A tyrosine on one of the target's helices sits at the centre of this site, with a leucine on one side and a loop aspartate on the other. The target is a STAS domain-containing protein from Psittacicella, or possibly one domain of it, and the binder is a helical minibinder of 93 residues. Every structure and outcome here is computed, and none has been measured.

Target sequence: MYTIDLQEGVVTFNNDLTHSTVATLEKNVDQIINELKSVKTATVSFDFSKCESVDTSGFALILVLLRKVEDDKALKTKEVHLQAAERIKVFASLYDLTEFLNKYF

Starting binder: SEEEGAERIVKINERVKSIQAKERKEGLSPEEIFRVAKDLLEGVIEKHPEEFAKVSEEEFEKALKKAPESQREQLRLMFKYLKEESKAYLARQ

Structure prediction before any mutation:
């Protein structure tokens, strides 16, 4: 599902982000945000290197995560990055969100 | 044909870019921009999945040479997306 490295501030998704996997992961979104509050680094990263597939449902979940980080008083001051995010860049272009998401690449 | 599929990918990209430019001028939210483009692309995939799935890279590169050089990298991303998603759609059928 996902792993959080609190020392490095890295959330790694261990499965594809597709319609079949996102429903379970959605239940953990608030937990991911809460766990990230313990990170001491100035940077938080979401790592997609283990995701071989991302569909529209997966992209929607990523947008929710980013919004919640940006809205959280403890996390909004941190620099946020998307790592190994080539498939997400395609979705950003397709959905005209490149200017919104560019700061995370 | 593969040629027709490649030309359709280019036209779809033009249509998506036109809609995105209008939405940006109108000040639509990121979620609204996402939803409109998502519905458009999903509808196109549902109607033409075999056409996109079968387009070869060679045939697409021929169509790409007619496009402005500044647009070619983005068009390659659109091609890979439509091809991959159409294959996934067909696999679910």
């Amino acid at each position: 599902m996902y792993t959080i490295d609190l020392q490095e501030g890295v959330v790694t998704f261990n499965n594809d982000l597709t319609h079949s996997t996102v429903a379970t992961l959605e239940k953990n979104v608030d937990q991911i945000i809460n766990e990230l509050k313990s990170v001491k680094t100035a940077t938080v990263s979401f790592d997609f290197s283990k995701c071989e597939s991302v569909d529209t449902s997966g992209f929607a979940l990523i947008l929710v995560l980013l919004r919640k980080v940006e809205d959280d008083k403890a996390l909004k001051t941190k620099e946020v990055h998307l790592q190994a995010a080539e498939r997400i860049k395609v979705f950003a272009s397709l959905y005209d969100l490149t200017e919104f998401l560019n700061k995370y690449f | 044909s593969e040629e027709e599929g490649a030309e359709r990918i280019v036209k779809i990209n033009e249509r998506v870019k036109s809609i995105q430019a209008k939405e940006r001028k109108e000040g639509l939210s990121p979620e609204e921009i996402f939803r409109v483009a998502k519905d458009l692309l999903e509808g196109v995939i549902e109607k033409h999945p075999e056409e996109f799935a079968k387009v070869s890279e060679e045939e697409f590169e021929k169509a790409l040479k007619k496009a402005p050089e500044s647009q070619r990298e983005q068009l390659r991303l659109m091609f890979k997306y439509l091809k991959e998603e159409s294959k996934a759609y067909l696999a679910r059928q």

That trio is L94, Y95 and D96 of the target. At the start, the binder's helix 2 lays F34, A37 and K38 against Y95, and L41 against L94. Helix 5 covers target V90 and L94 with L77, M78 and Y81, while helix 1 reaches D96 with Q20 and R24. Each mutant is made from, and compared with, the incumbent, meaning the best design so far.

## Mutant 1: Y81→K

Binder Y81, on helix 5, rests against target L94. With lysine in its place the design ranks worse, and no reliable pose emerges. A flexible, charged side chain is probably a poor substitute for an aromatic ring as cover for a leucine.

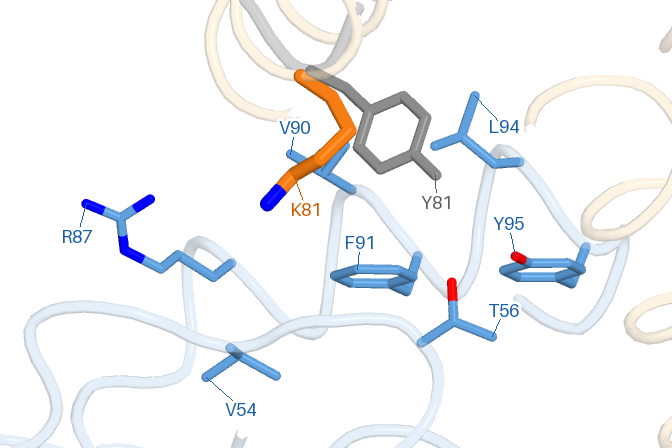
Y81→K laid onto the incumbent's pose near target T56, L94 and Y95, with the old side chain gray, the new one orange and target residues blue. Only one of the repeated predictions is pictured each time, with dashes for its possible hydrogen bonds; the text counts only contacts that most of the models share.

## Mutant 2: L77→F

Also on helix 5, binder L77 sits against target V90. Phenylalanine is predicted to destabilize the complex, and the binder's placement becomes uncertain. Both side chains are hydrophobic, so the trouble may be the ring's size or shape.

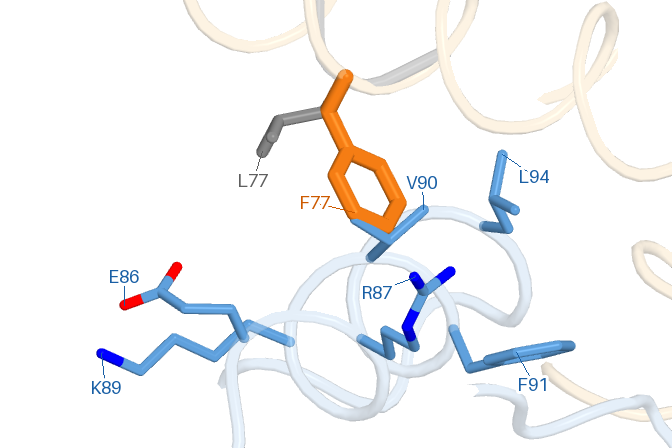
L77→F overlaid on the incumbent's pose, near target V90, F91 and L94.

## Mutant 3: Q74→R

Q74, on the binder's helix 5, only grazes target S93. The arginine mutant ranks about the same and is not kept. R74 does form a salt bridge with target D96, but an exposed ion pair may only just repay the cost of displacing water and ordering a long side chain.

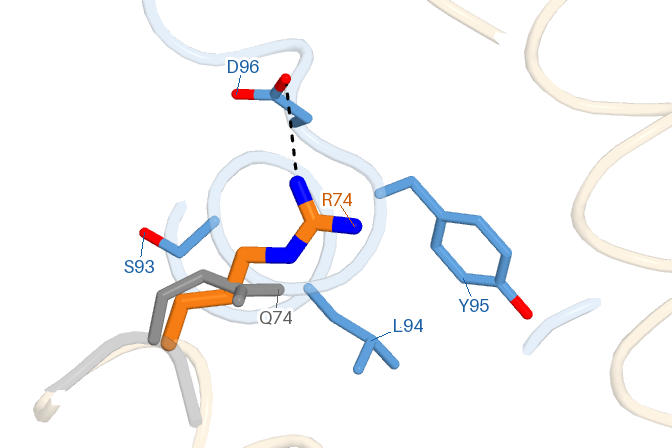
Q74→R near target S93 and D96, with the old binder laid onto the new pose.

## Mutant 4: E42→K

This swap reverses the charge of binder E42, a helix 2 residue with no lasting contact to the target. The result is a predicted loss, without a dependable pose. The contacts do not explain it.

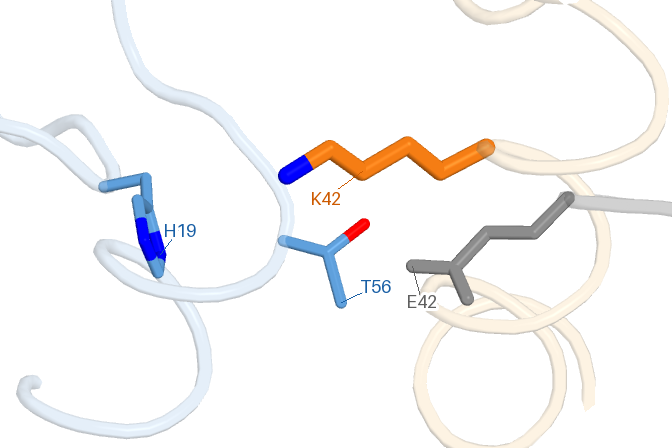
E42→K placed on the incumbent's pose, with target H19 and T56.

## Mutant 5: Q74→N

Asparagine keeps the amide of binder Q74, which brushes target S93, on a side chain one carbon shorter. The swap is predicted to be harmless but no improvement, so the incumbent stays. N74 skims target S93 and L94, suggesting that one marginal contact has simply replaced another.

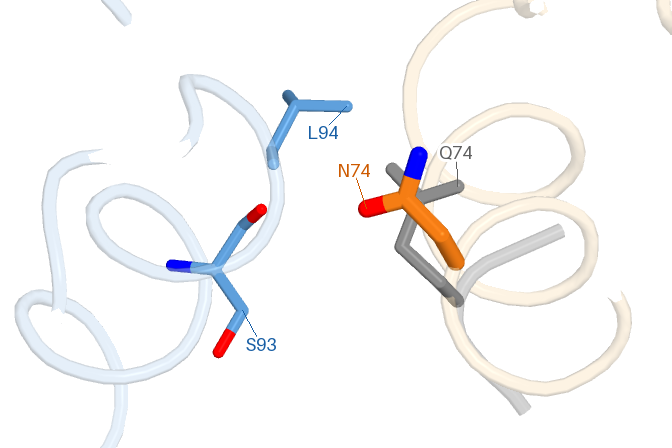
Q74→N beside target S93 and L94, with the old binder laid onto the new pose.

## Mutant 6: K38→M

Binder K38, on helix 2, lies against target T56 and Y95, and methionine offers similar reach without the charge. This mutant ranks worse. There is no trustworthy pose to inspect, but both target residues carry hydroxyls, so the spot may prefer a side chain with a polar group.

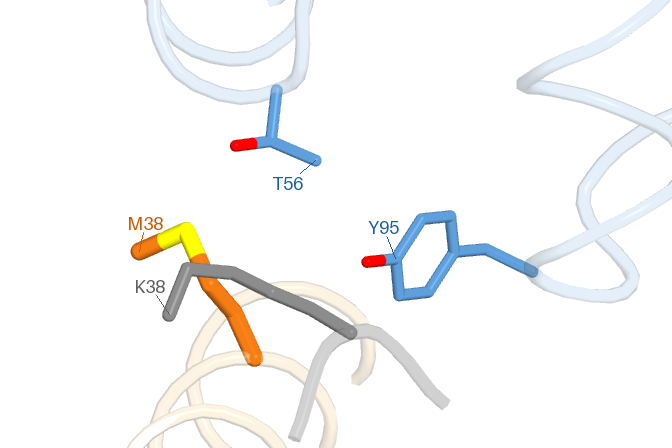
K38→M with target T56 and Y95.

## Mutant 7: Q74→F

Here an aromatic ring replaces binder Q74 and its glancing contact with target S93. The swap is predicted to be harmful, leaving the binding mode unresolved. Since glutamine, arginine and asparagine fare alike, the position seems to accept polar groups more readily than a rigid, nonpolar ring.

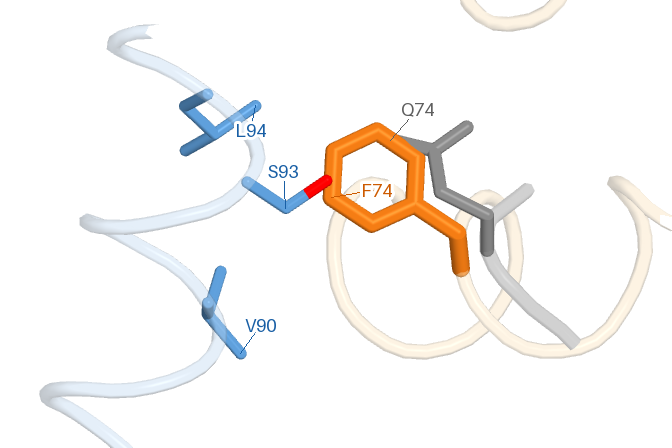
Q74→F overlaid on the incumbent's pose, near target V90, S93 and L94.

## Mutant 8: R24→E

On helix 1, binder R24 makes a salt bridge with target D96. Reversing its charge is predicted to destabilize the complex, and no convincing pose remains. The likely reason is that an attractive pair gives way to two carboxylates that repel each other.

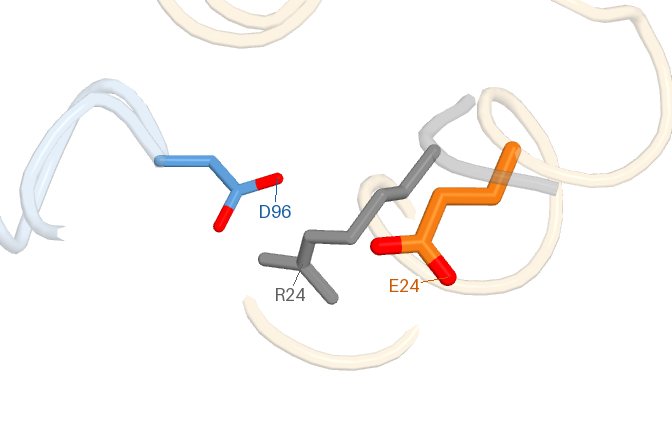
R24→E placed on the incumbent's pose, beside target D96.

## Mutant 9: E85→W

Binder E85, on helix 5, has only a faint contact with target D55. Tryptophan ranks worse, and the binder cannot be placed with confidence. So slight a contact explains little, though the bulky indole may be hard to fit at this edge.

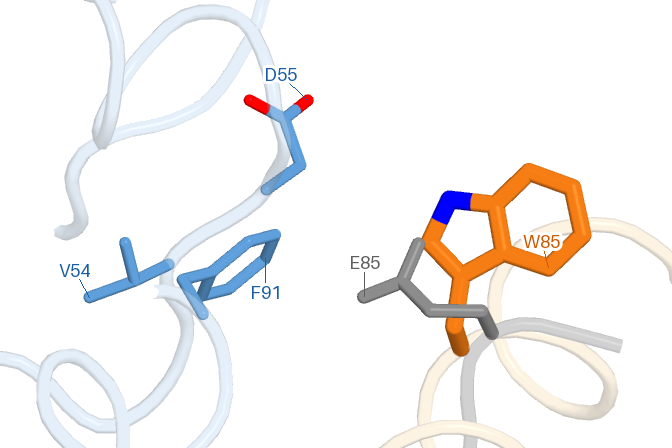
E85→W laid onto the incumbent's pose, near target V54, D55 and F91.

## Mutant 10: L41→K

Binder L41, on helix 2, makes a hydrophobic contact with target L94. Lysine brings a predicted loss and an unreliable pose. Tucking a charge against a leucine would cost hydration with little in return, which plausibly accounts for it.

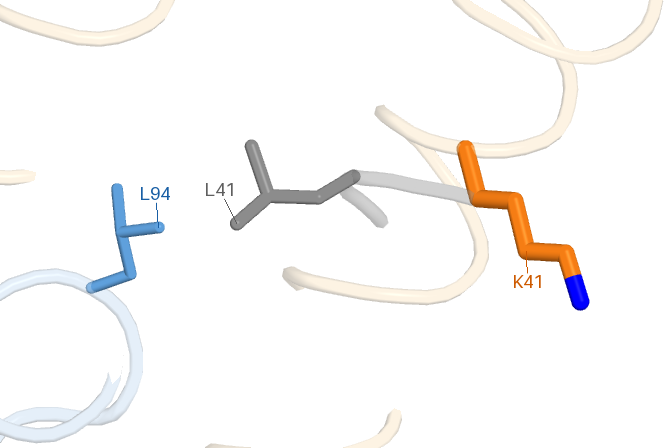
L41→K overlaid on the incumbent's pose, beside target L94.

## Mutant 11: L41→F

This time binder L41, against target L94, becomes larger while staying nonpolar. Phenylalanine also ranks worse, with no settled pose. Taken with the lysine result, this suggests that the position needs both hydrophobicity and something like leucine's shape.

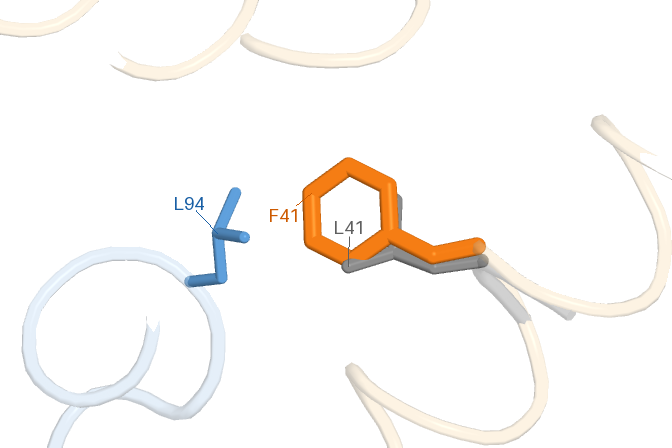
L41→F placed on the incumbent's pose, beside target L94.

## Mutant 12: E84→L

Binder E84 sits on helix 5 and does not consistently touch the target. Leucine is predicted to be harmful, and the pose becomes doubtful. No lost contact accounts for this, although exposing a greasy side chain could be unfavorable for the binder itself.

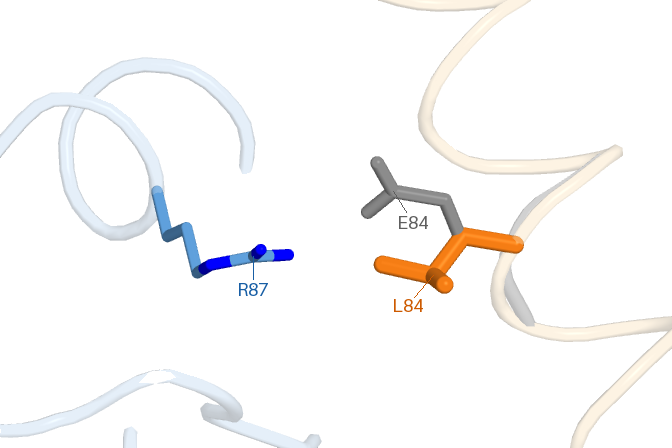
E84→L laid onto the incumbent's pose, near target R87.

## Mutant 13: F34→V

From helix 2, binder F34 nestles among target T56, F59, A60, L63 and Y95. Shrinking it to valine is predicted to destabilize the complex, and no clear binding mode survives. Valine probably cannot span this largely hydrophobic patch, and its branching near the backbone is less suited to a helix.

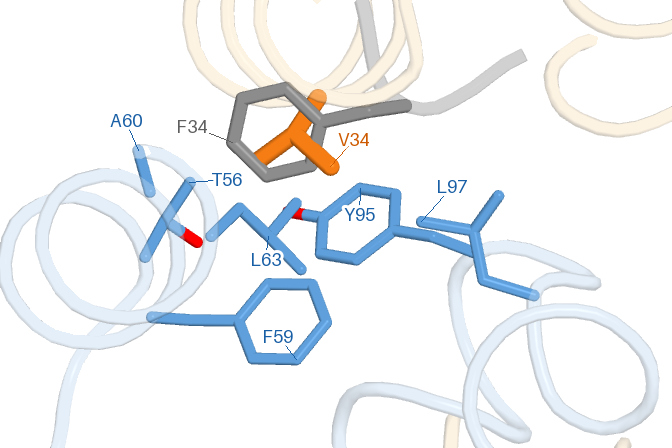
F34→V among target T56, F59, A60, L63 and Y95.

## Mutant 14: E42→Y

Binder E42, which has no regular partner on the target, now becomes a neutral aromatic. The mutant ranks worse and yields no reliable pose. Lysine and tyrosine both remove a negative charge, so that charge may matter indirectly, but the contacts cannot show how.

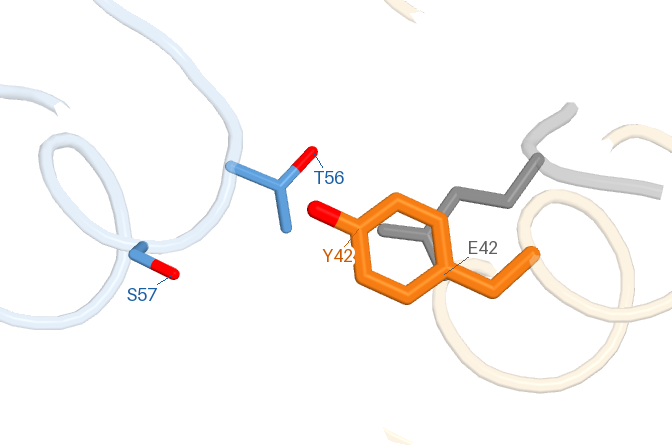
E42→Y with target T56 and S57.

## Mutant 15: K38→H

Histidine puts a compact polar ring where binder K38 meets target T56 and Y95. It ranks better, and this mutant becomes the incumbent. H38 lies against the same target residues, so the difference probably comes from how it fits them. An imidazole can pack against a tyrosine while still offering hydrogen bonds, and it has less flexibility to lose than lysine. That reading also fits the predicted loss with methionine, which is flexible and nonpolar.

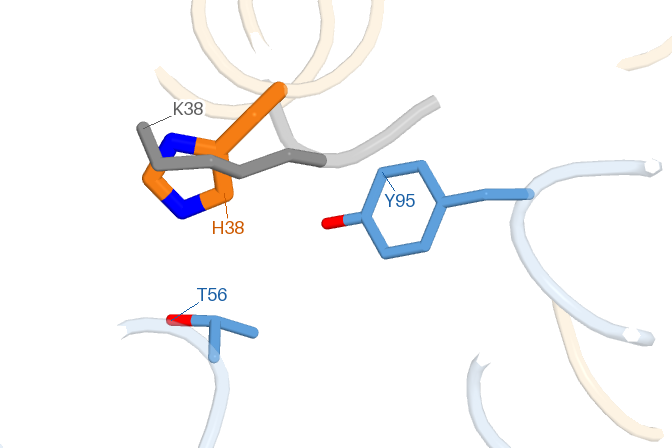
K38→H with target T56 and Y95.

## Mutant 16: Q74→R

In the incumbent carrying H38, binder Q74 hydrogen-bonds to the backbone of target L94. Arginine in this setting leaves the ranking essentially unchanged, and glutamine stays. R74 keeps the backbone bond and adds a salt bridge to target D96. That ion pair has now appeared in two backgrounds without a predicted gain, so it seems to be worth little from this position.

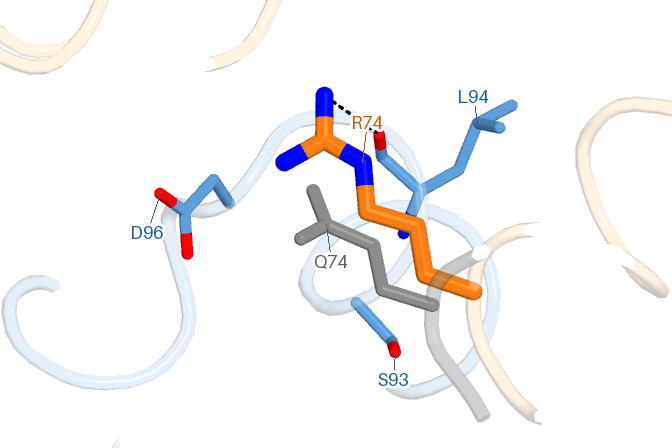
Q74→R with target S93, L94 and D96.

## Mutant 17: Q20→S

Binder Q20, on helix 1, hydrogen-bonds to the backbone of target Y95 in the incumbent. Serine is also polar, but much shorter. The swap gives a large predicted gain and is carried forward along with H38.

S20 sits against target D96 and hydrogen-bonds to both its backbone and its side chain. Contacts appear elsewhere too: binder V16 meets target Y95, binder R24 forms a salt bridge with target E99, and binder P30 rests on target L101. The likely explanation is that the smaller residue lets helix 1 and the start of helix 2 settle closer to the target, with its hydroxyl at the right distance for the loop.

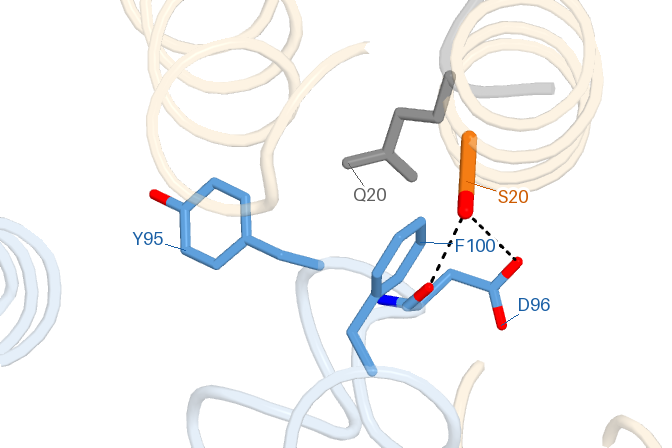
Q20→S with target Y95, D96 and F100.

## Mutant 18: Y81→E

Binder Y81 now lies against target T56 as well as L94. With glutamate there, the design ranks far worse and has no credible pose. Either charge has now brought a predicted loss at this position, which points to the ring's packing as the thing being missed.

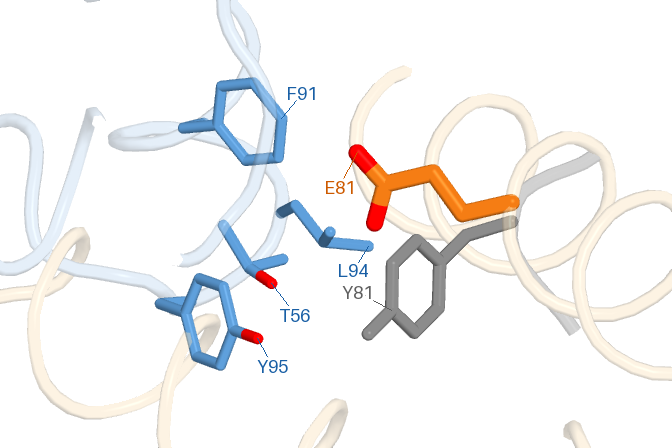
Y81→E overlaid on the incumbent's pose, near target T56, F91, L94 and Y95.

## Mutant 19: R8→K

Binder R8, on helix 1, makes no sustained contact with the target, and lysine preserves its charge. The swap is predicted to be harmless, ranking about level with the incumbent, and is not adopted. K8 finds no target partner either, as one might expect of a conservative change away from the interface.

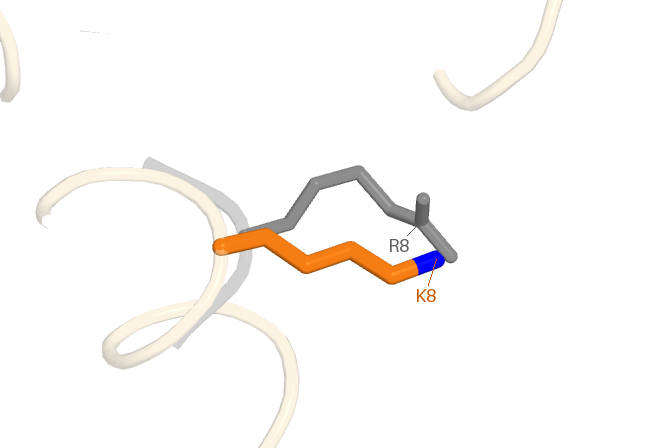
R8→K, with no target residue close enough to be drawn.

## What the predictions favor

The best design is mutant 17, which carries K38→H and Q20→S. It ranks far better than the start, and its interface is predicted with confidence.

Final binder: SEEEGAERIVKINERVKSISAKERKEGLSPEEIFRVAHDLLEGVIEKHPEEFAKVSEEEFEKALKKAPESQREQLRLMFKYLKEESKAYLARQ

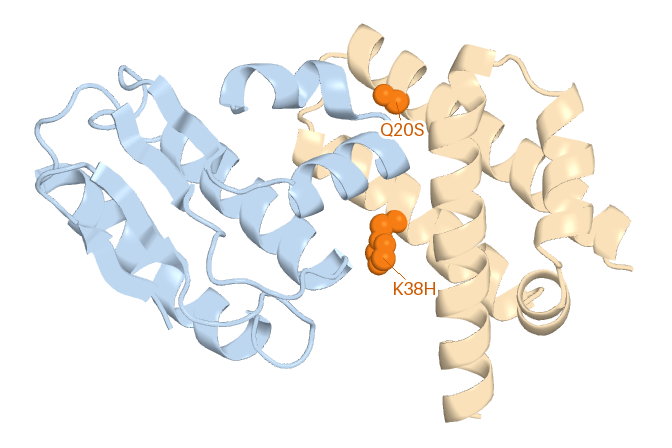
The whole final complex, with the target pale blue, the binder pale orange and the changed side chains, S20 and H38, as orange spheres.

The predictions favor a binder that surrounds target Y95 with mostly nonpolar side chains, here V16, F34, A37, H38 and L41. Position 34 appears to need a large hydrophobic group that also reaches target F59, A60 and L63, and position 41 does best with leucine among those tried. Position 38 favors a polar ring, and in the final model H38 hydrogen-bonds to Y95 as well as packing against it. On helix 5, the preference is for leucine at 77 against target V90 and an aromatic at 81 against target T56 and L94, with M78 also covering L94.

Around target D96, the favored chemistry is polar: a small hydrogen-bonding residue at binder position 20 and a positive one at 24. In the final model R24 bonds to the D96 backbone, pairs with target E99 and lies on F100. Binder K17 and E31 add salt bridges to target D96 and R67 respectively, and binder P30 and I33 between them cover target L97, F100 and L101, though no swap tests these positions.

The predictions argue against placing charges at binder positions 41 or 81, shrinking F34, making position 38 nonpolar, reversing R24, or putting bulky aromatics at 41, 74, 77 or 85. They also favor keeping E42 and E84 despite their lack of direct contacts, and leaving position 74 polar, where an extra salt bridge brings no predicted gain.